# Designing a minibinder against a phage head closure protein

The target is a phage head closure protein from Lachnospiraceae, and the sequence used here may be one domain of it. The site consists of a helix bearing both nonpolar and positively charged side chains, together with the loops and strands on either side.

Target sequence: MDYEGALIWEETGKDADGFPQTIQHKTPAYLSETAIKRAEAYEAMRTGVELTAVFRVRLEDWEETRHINNGKPAYAEKVIIDGAEYDIVRVYKPDKSMVELTCS

Starting binder, 92 residues: SGYVERVVAALRRELQRDIEEFKRELRAAPPEDYDDVKELALSRMLLRMFAVLGKNLKSVLSGDELADLLKELNEEVDREVSAFYDREKAAN

In silico complex, binder last:
């Protein structure tokens, strides 16, 4: 199943008065729901890791989120679909065109 | 404990409803989509089991006990879903 969603990363900035402010960077993307593997679910349960969904996204949309954080490459940290936010806890590249995002 | 048994019984009722929905979805799908319908249905049921067990039983079962229970329930669901899938595939 495909969704119109977005890939999100955030940074801390300051408003005009010097107070902390979250700046959100949003990349529109189509996301397809992918089946979770049973071994991954069993291990997550055993170790207390929360899992909610796995999505696939095009590599080019993922790479659009690339930025520099503390001198190192970083990417999107969240997925938004229909107003629901998911934290990205694992990234896997199954092939040259797609990225799988394990979300909590 | 009686609480664990009650949570699992309620979850099995939810999973039975999920299985009936899977049956409807498979019957409505063209045969070339059968593998995808089955794979996604099993994944959604697995995530339901994960959520219910984690939410309700984390305070009374260890991670190892939860993982073993999840595996046991998932194997039950897989057997029933696969039996229906096999019958439907053979008929089409």
């Amino acid at each position: 199943m495909d969704y119109e969603g977005a890939l999100i990363w955030e940074e801390t900035g300051k408003d005009a008065d010097g107070f902390p402010q979250t700046i959100q960077h949003k990349t529109p993307a189509y996301l397809s729901e992918t089946a979770i593997k049973r071994a991954e679910a069993y291990e997550a349960m055993r170790t207390g890791v929360e899992l909610t969904a796995v999505f696939r996204v095009r590599l080019e949309d993922w790479e659009e989120t690339r930025h520099i954080n503390n001198g190192k490459p970083a990417y999107a940290e969240k997925v938004i679909i229909d107003g629901a936010e998911y934290d990205i806890v694992r990234v896997y590249k199954p092939d040259k065109s797609m990225v799988e995002l394990t979300c909590s | 404990s009686g609480y664990v048994e009650r949570v699992v019984a309620a979850l099995r009722r939810e999973l039975q409803r999920d299985i009936e929905e899977f049956k409807r979805e498979l019957r409505a799908a063209p045969p070339e989509d059968y593998d995808d319908v089955k794979e996604l249905a099993l994944s959604r049921m697995l995530l339901r089991m994960f959520a219910v067990l984690g939410k309700n039983l984390k305070s009374v079962l260890s991670g190892d006990e939860l993982a073993d229970l999840l595996k046991e329930l998932n194997e039950e669901v897989d057997r029933e879903v696969s039996a229906f899938y096999d019958r439907e595939k053979a008929a089409n």

The binder meets the site with its second and third helices. Its nonpolar residues gather around target A41, Y42 and M45, while its aspartates pair with target R38 and R46. All structures and outcomes here are computed predictions, untested by experiment.

## Round 1: L46→K, G54→A and L66→F

Binder L46, in helix 2, rests against target I36, R38 and A41. Binder G54 grazes target M45, and L66, in helix 3, packs against it. The mutations are L46→K, G54→A and L66→F.

The variant ranks far lower than the starting design, which remains the running best. No reliable pose emerges. Lysine may be unwelcome in a nonpolar spot beside target R38, or phenylalanine may crowd M45, but the three effects cannot be separated.

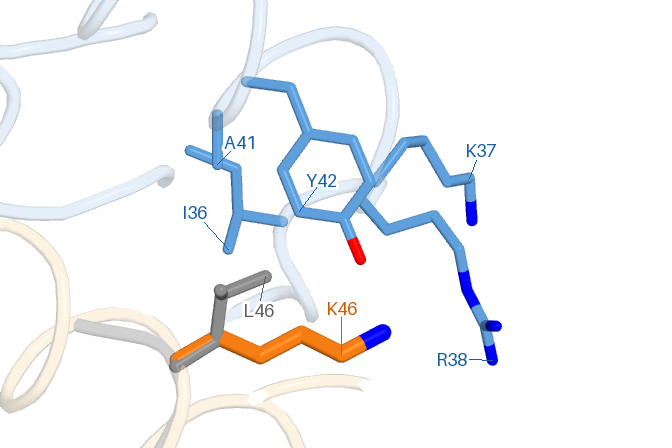
L46→K laid onto the earlier pose near target I36, R38 and A41, with the old side chain gray, the new one orange and target residues blue. In every panel, a dashed line is a polar contact in that particular model; a bond that most other predictions lack is treated as absent in the text.

## Round 2: G2→S, F50→I and G63→L

This round combines G2→S, F50→I and G63→L. Binder G2, in helix 1, makes no lasting target contact. F50, in helix 2, covers target A41, A44, M45, E50 and L51, while G63, in helix 3, only brushes target M45 and R46.

The modelled interface improves, and all three mutations enter the running best. Binder I50 keeps only target M45 and E50, L63 lies against target R46 and G48, and S2 stays out of contact. The added leucine packing plausibly helps, although no mutation can take sole credit.

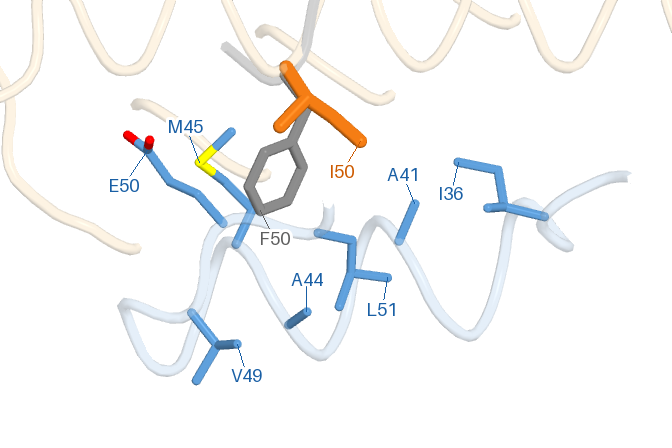
F50→I beside target A41, A44, M45, E50 and L51.

## Round 3: L70→R

Binder L70, in helix 3, nestles among target A41, Y42 and M45. L70→R substitutes a longer, positively charged side chain.

The mutation is predicted to be severely damaging and is dropped. The binder can no longer be placed with confidence. A likely reason is that arginine must shed water to enter this nonpolar patch and finds no compensating charge there.

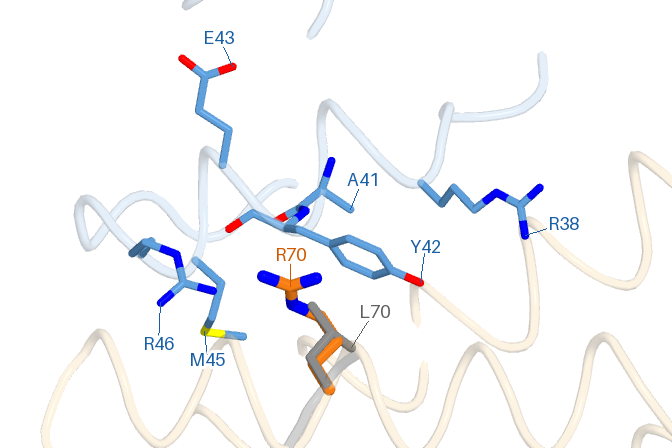
L70→R laid onto the earlier pose, among target A41, Y42 and M45.

## Round 4: L47→D, L63→G and K71→R

Binder L47, in helix 2, touches target I36 and T52. In helix 3, L63 contacts target R46 and G48, and K71 lies along target Y42. The mutations are L47→D, L63→G and K71→R.

A much weaker binder is expected, so the running best stands. D47 and G63 hardly reach the target, and R71 keeps target Y42 but brings its charge close to target R46. Binder E39 and S43 lose target A35, and S43 loses its hydrogen bond to the target I36 backbone, although I50 gains target A41. Lost packing and charge repulsion may both contribute.

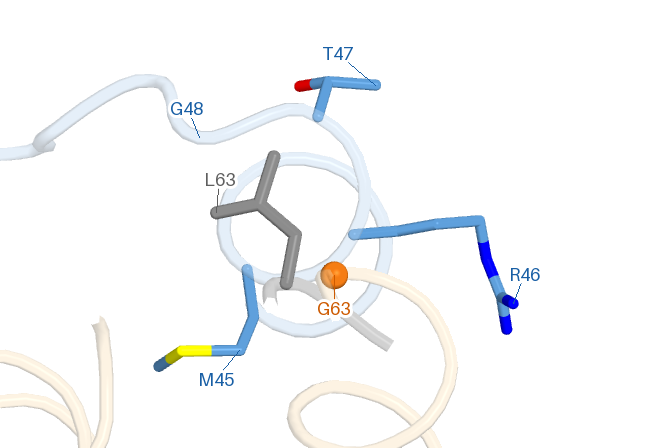
L63→G near target M45, R46, T47 and G48.

## Round 5: L40→S

In the running best, binder L40 of helix 2 only skims target A35. L40→S makes it small and polar.

This design ranks higher and becomes the running best. S40 has no persistent target contact. Elsewhere, binder K58 gains a salt bridge to target E50 and L63 reaches target T47, while S43 loses its hydrogen bond to the target I36 backbone. The benefit may come indirectly, from a small shift in how the binder sits.

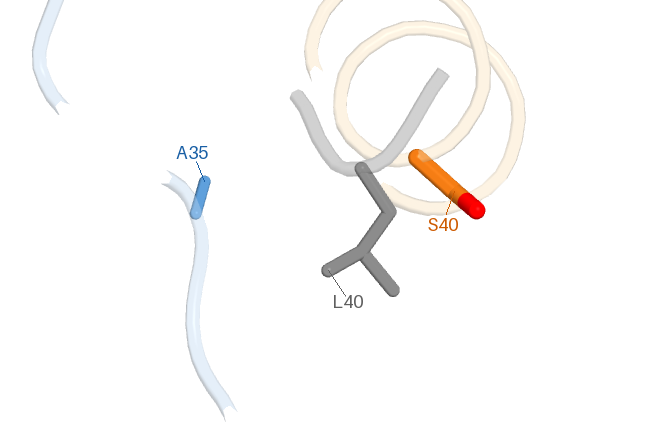
L40→S next to target A35.

## Round 6: A67→I

The methyl group of binder A67, in helix 3, sits against target M45 and R46. A67→I adds branched, nonpolar bulk.

The change is predicted to destabilize the complex greatly, and alanine stays. The prediction settles on no dependable arrangement. The two helices probably approach too closely here to accommodate isoleucine, however well its chemistry matches methionine.

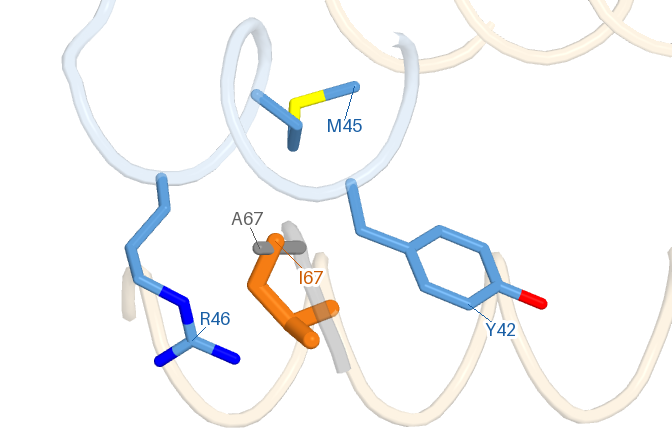
A67→I with target Y42, M45 and R46.

## Round 7: G54→M

Binder G54, in helix 2, now makes only glancing contact with target E50. G54→M supplies a long, flexible side chain.

The ranking is essentially unchanged, and the running best keeps glycine. M54 packs against target M45 and E50, and binder S43 regains its hydrogen bond to target I36. However, binder L46 loses that same I36, and K58 loses its salt bridge to target E50. The gains and losses may simply cancel.

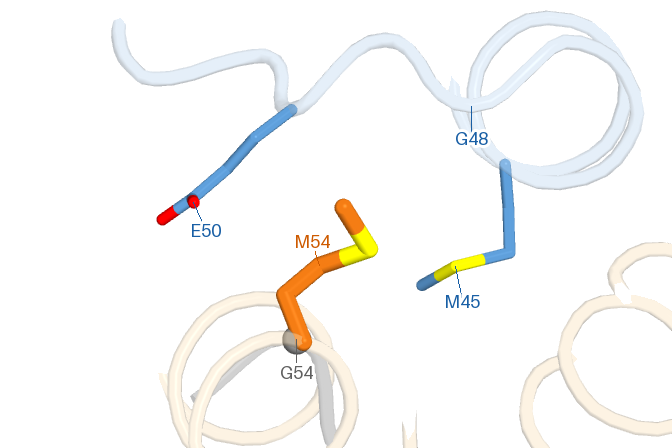
G54→M near target M45, G48 and E50.

## Round 8: S82→Q

Binder S82 lies in helix 3 and has no regular contact with the target. S82→Q exchanges one neutral polar residue for a longer one.

The mutation is predicted to be tolerated but brings no clear gain, so it is not kept. Q82 also finds no target partner, which probably explains the indifference.

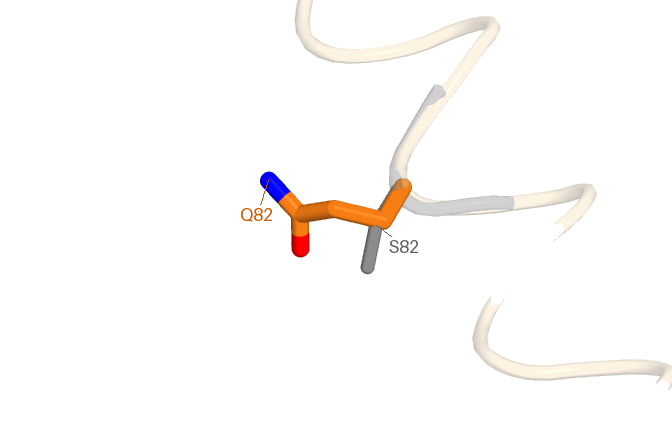
S82→Q, with no target residue close enough to be drawn.

## Round 9: L47→K

Binder L47 leans on target I36 and T52. L47→K replaces its branched side chain with a straight one ending in a positive charge.

The variant is expected to be a stronger binder and takes over as the running best. K47 gives up target T52, keeps I36 and forms a salt bridge with E33 on a target strand. Lysine seems to do two jobs, packing with its hydrocarbon stem and pairing charges with its tip.

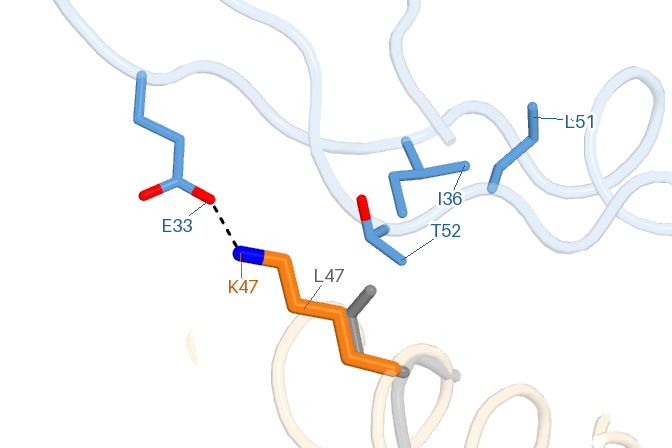
L47→K among target E33, I36, L51 and T52.

## Round 10: K58→H

From a binder loop, K58 packs against target G48, hydrogen-bonds to its backbone and forms a salt bridge with target E50. K58→H introduces a shorter side chain with a ring.

The modelled interface deteriorates sharply, and lysine is retained. H58 holds none of these contacts. Histidine, mostly uncharged at neutral pH, probably lacks both the charge and the reach to engage this target loop.

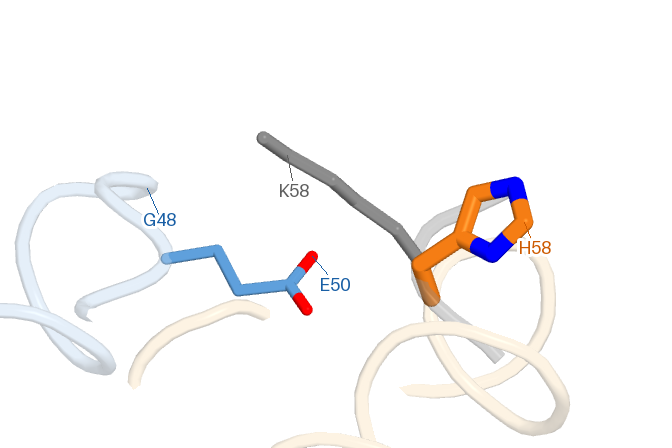
K58→H beside target G48 and E50.

## Round 11: D64→R

Binder D64, in helix 3, forms a salt bridge with target R46, as does D68 one turn along. D64→R reverses the charge.

The variant ranks lower and is set aside. R64 makes no stable target contact, binder D68 loses its own bridge, and K58 loses its hydrogen bond to target G48. Placing a positive charge near target R46 likely unsettles the surrounding polar network.

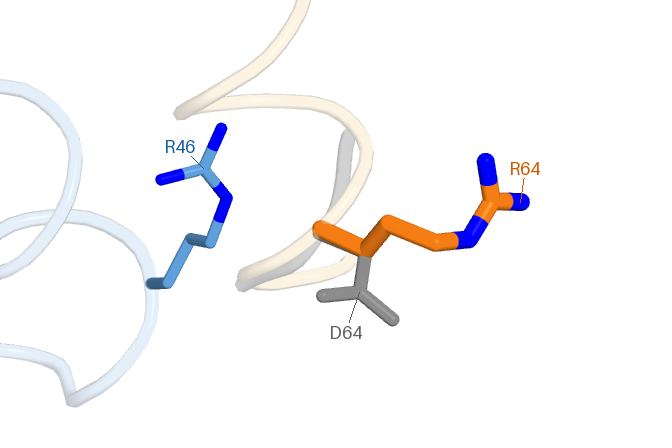
D64→R next to target R46.

## Round 12: S43→D

Binder S43, in helix 2, is at this stage in only faint contact with target A35 and I36. S43→D adds a negative charge.

The mutation is predicted to be advantageous and joins the running best. D43 packs against target A35 and hydrogen-bonds to the I36 backbone, despite lying near the like charge of target E33. Serine made such a bond in earlier designs, but a carboxylate may be a better acceptor, and nearby binder K47 may soften the repulsion.

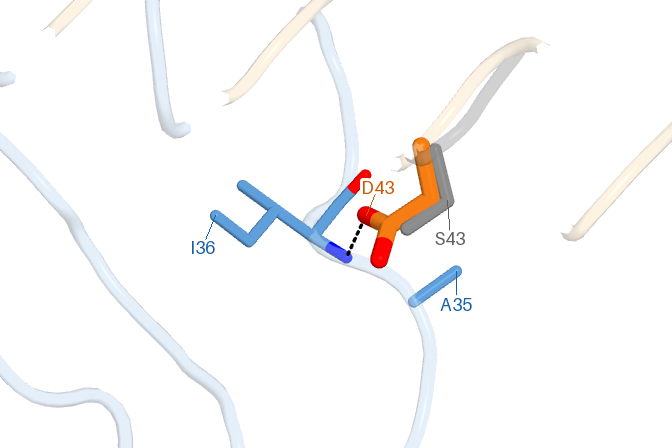
S43→D alongside target A35 and I36.

## Round 13: K47→L

Binder K47 pairs with target E33 and rests on I36. K47→L restores the original leucine, now with D43 as a neighbour.

The reversion ranks far lower, so K47 stays. L47 touches only target T52. Binder D43 leaves the vicinity of target E33 and bridges to R38, losing its backbone hydrogen bond, and K58 stops packing against target G48. This suggests that lysine both engages E33 and helps hold D43 in place.

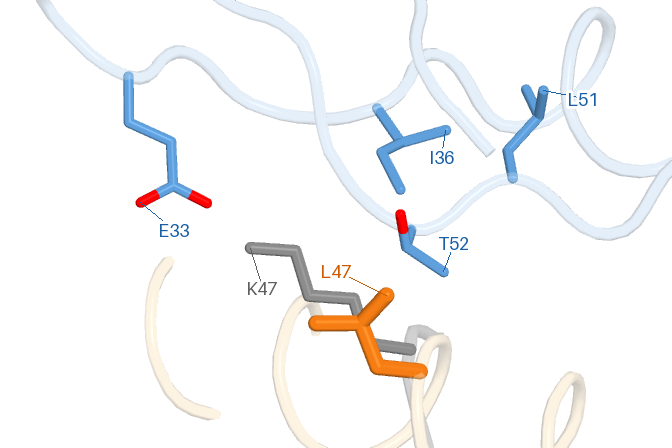
K47→L among target E33, I36, L51 and T52.

## Round 14: K47→R

K47→R alters the same binder lysine, the partner of target E33 and I36. It keeps the charge but carries it on a broader, flat group.

Strong destabilization of the complex is predicted, and the running best is unchanged. R47 keeps both contacts and even adds a hydrogen bond to the target T34 backbone, while binder D43 is no longer close to E33. Farther away, binder I50 loses target E50 and K58 loses its hydrogen bond to target G48. Arginine may displace helix 2, but the contacts do not fully explain so large a drop.

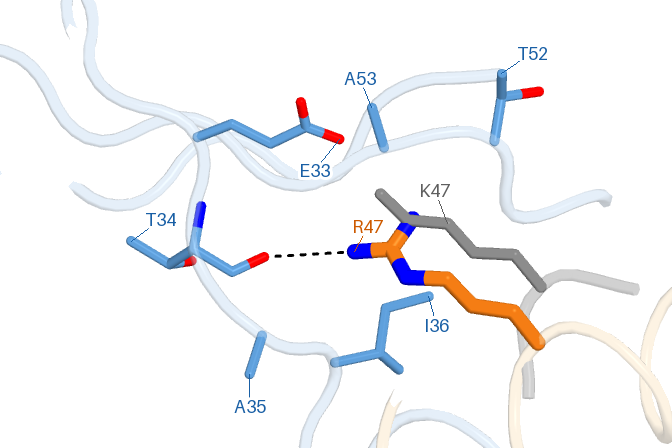
K47→R near target E33, T34, I36 and T52.

## Round 15: L70→Y

Binder L70 still occupies the patch formed by target A41, Y42 and M45. L70→Y brings an aromatic ring tipped with a hydroxyl.

This variant is expected to be a far weaker binder and is discarded. Y70 keeps target Y42 and M45 and hydrogen-bonds to the R38 backbone, but loses A41. Binder A67 shifts from target M45 to Y42, and N74 loses its packing and hydrogen bond with Y42. The ring probably takes too much room, disturbing its neighbours.

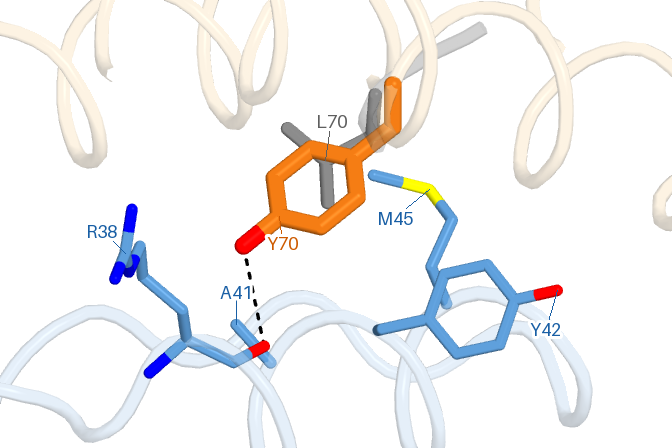
L70→Y with target R38, A41, Y42 and M45.

## Round 16: L66→V

Binder L66 is one of several residues surrounding target M45. L66→V shortens it while keeping it nonpolar.

The modelled interface holds about level, and the running best keeps leucine. V66 still reaches target M45, although binder L70 loses target A41. A smaller aliphatic side chain appears sufficient here.

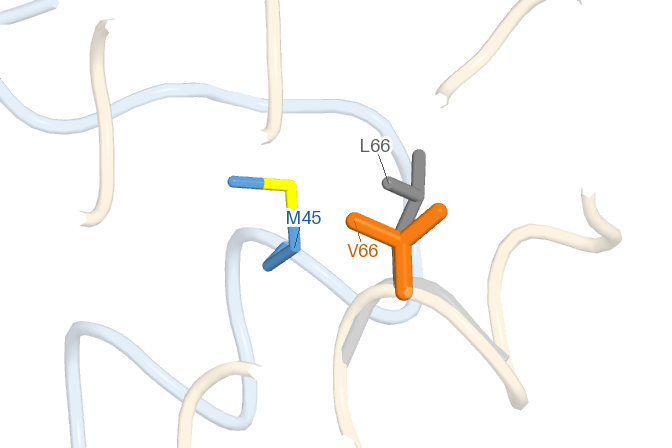
L66→V beside target M45.

## The resulting design

The best design overall comes from round 12 and ranks far higher than the start, with a confidently predicted interface. It carries G2→S, L40→S, S43→D, L47→K, F50→I and G63→L.

Final sequence: SSYVERVVAALRRELQRDIEEFKRELRAAPPEDYDDVKESALDRMLKRMIAVLGKNLKSVLSLDELADLLKELNEEVDREVSAFYDREKAAN

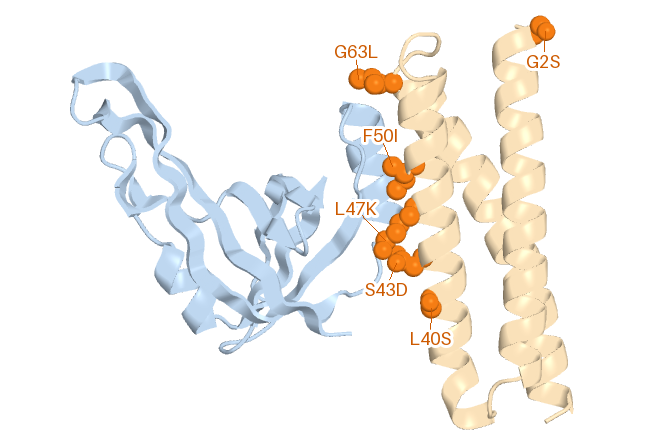
The whole final complex, with the target pale blue, the binder pale orange and side chains that differ from the start as orange spheres.

## What this target wants from a binder

The predictions favor a closely fitted nonpolar centre over the target helix. Binder L46, I50, L66, A67 and L70 cover target A41, Y42 and M45, with L63 extending toward G48. Position 67 appears to need a small residue and position 70 a medium aliphatic one, whereas 66 accepts leucine or valine.

Around this centre, they favor precisely placed polar groups. Binder K47 pairs with target E33, K58 holds target E50 and the G48 backbone, and D43 meets the target I36 backbone. Binder D64 and D68 pair with target R46. The best design also keeps D78 on target R38 and N74 on target Y42, though neither was varied. At the margins, serine is preferred to leucine at binder position 40, while M54 and Q82 make little difference.

The predictions disfavor added bulk at binder position 67, arginine or tyrosine at 70, a positive charge at 64 and histidine at 58. At 47, lysine outranks both leucine and arginine, so side-chain shape seems to matter as well as charge.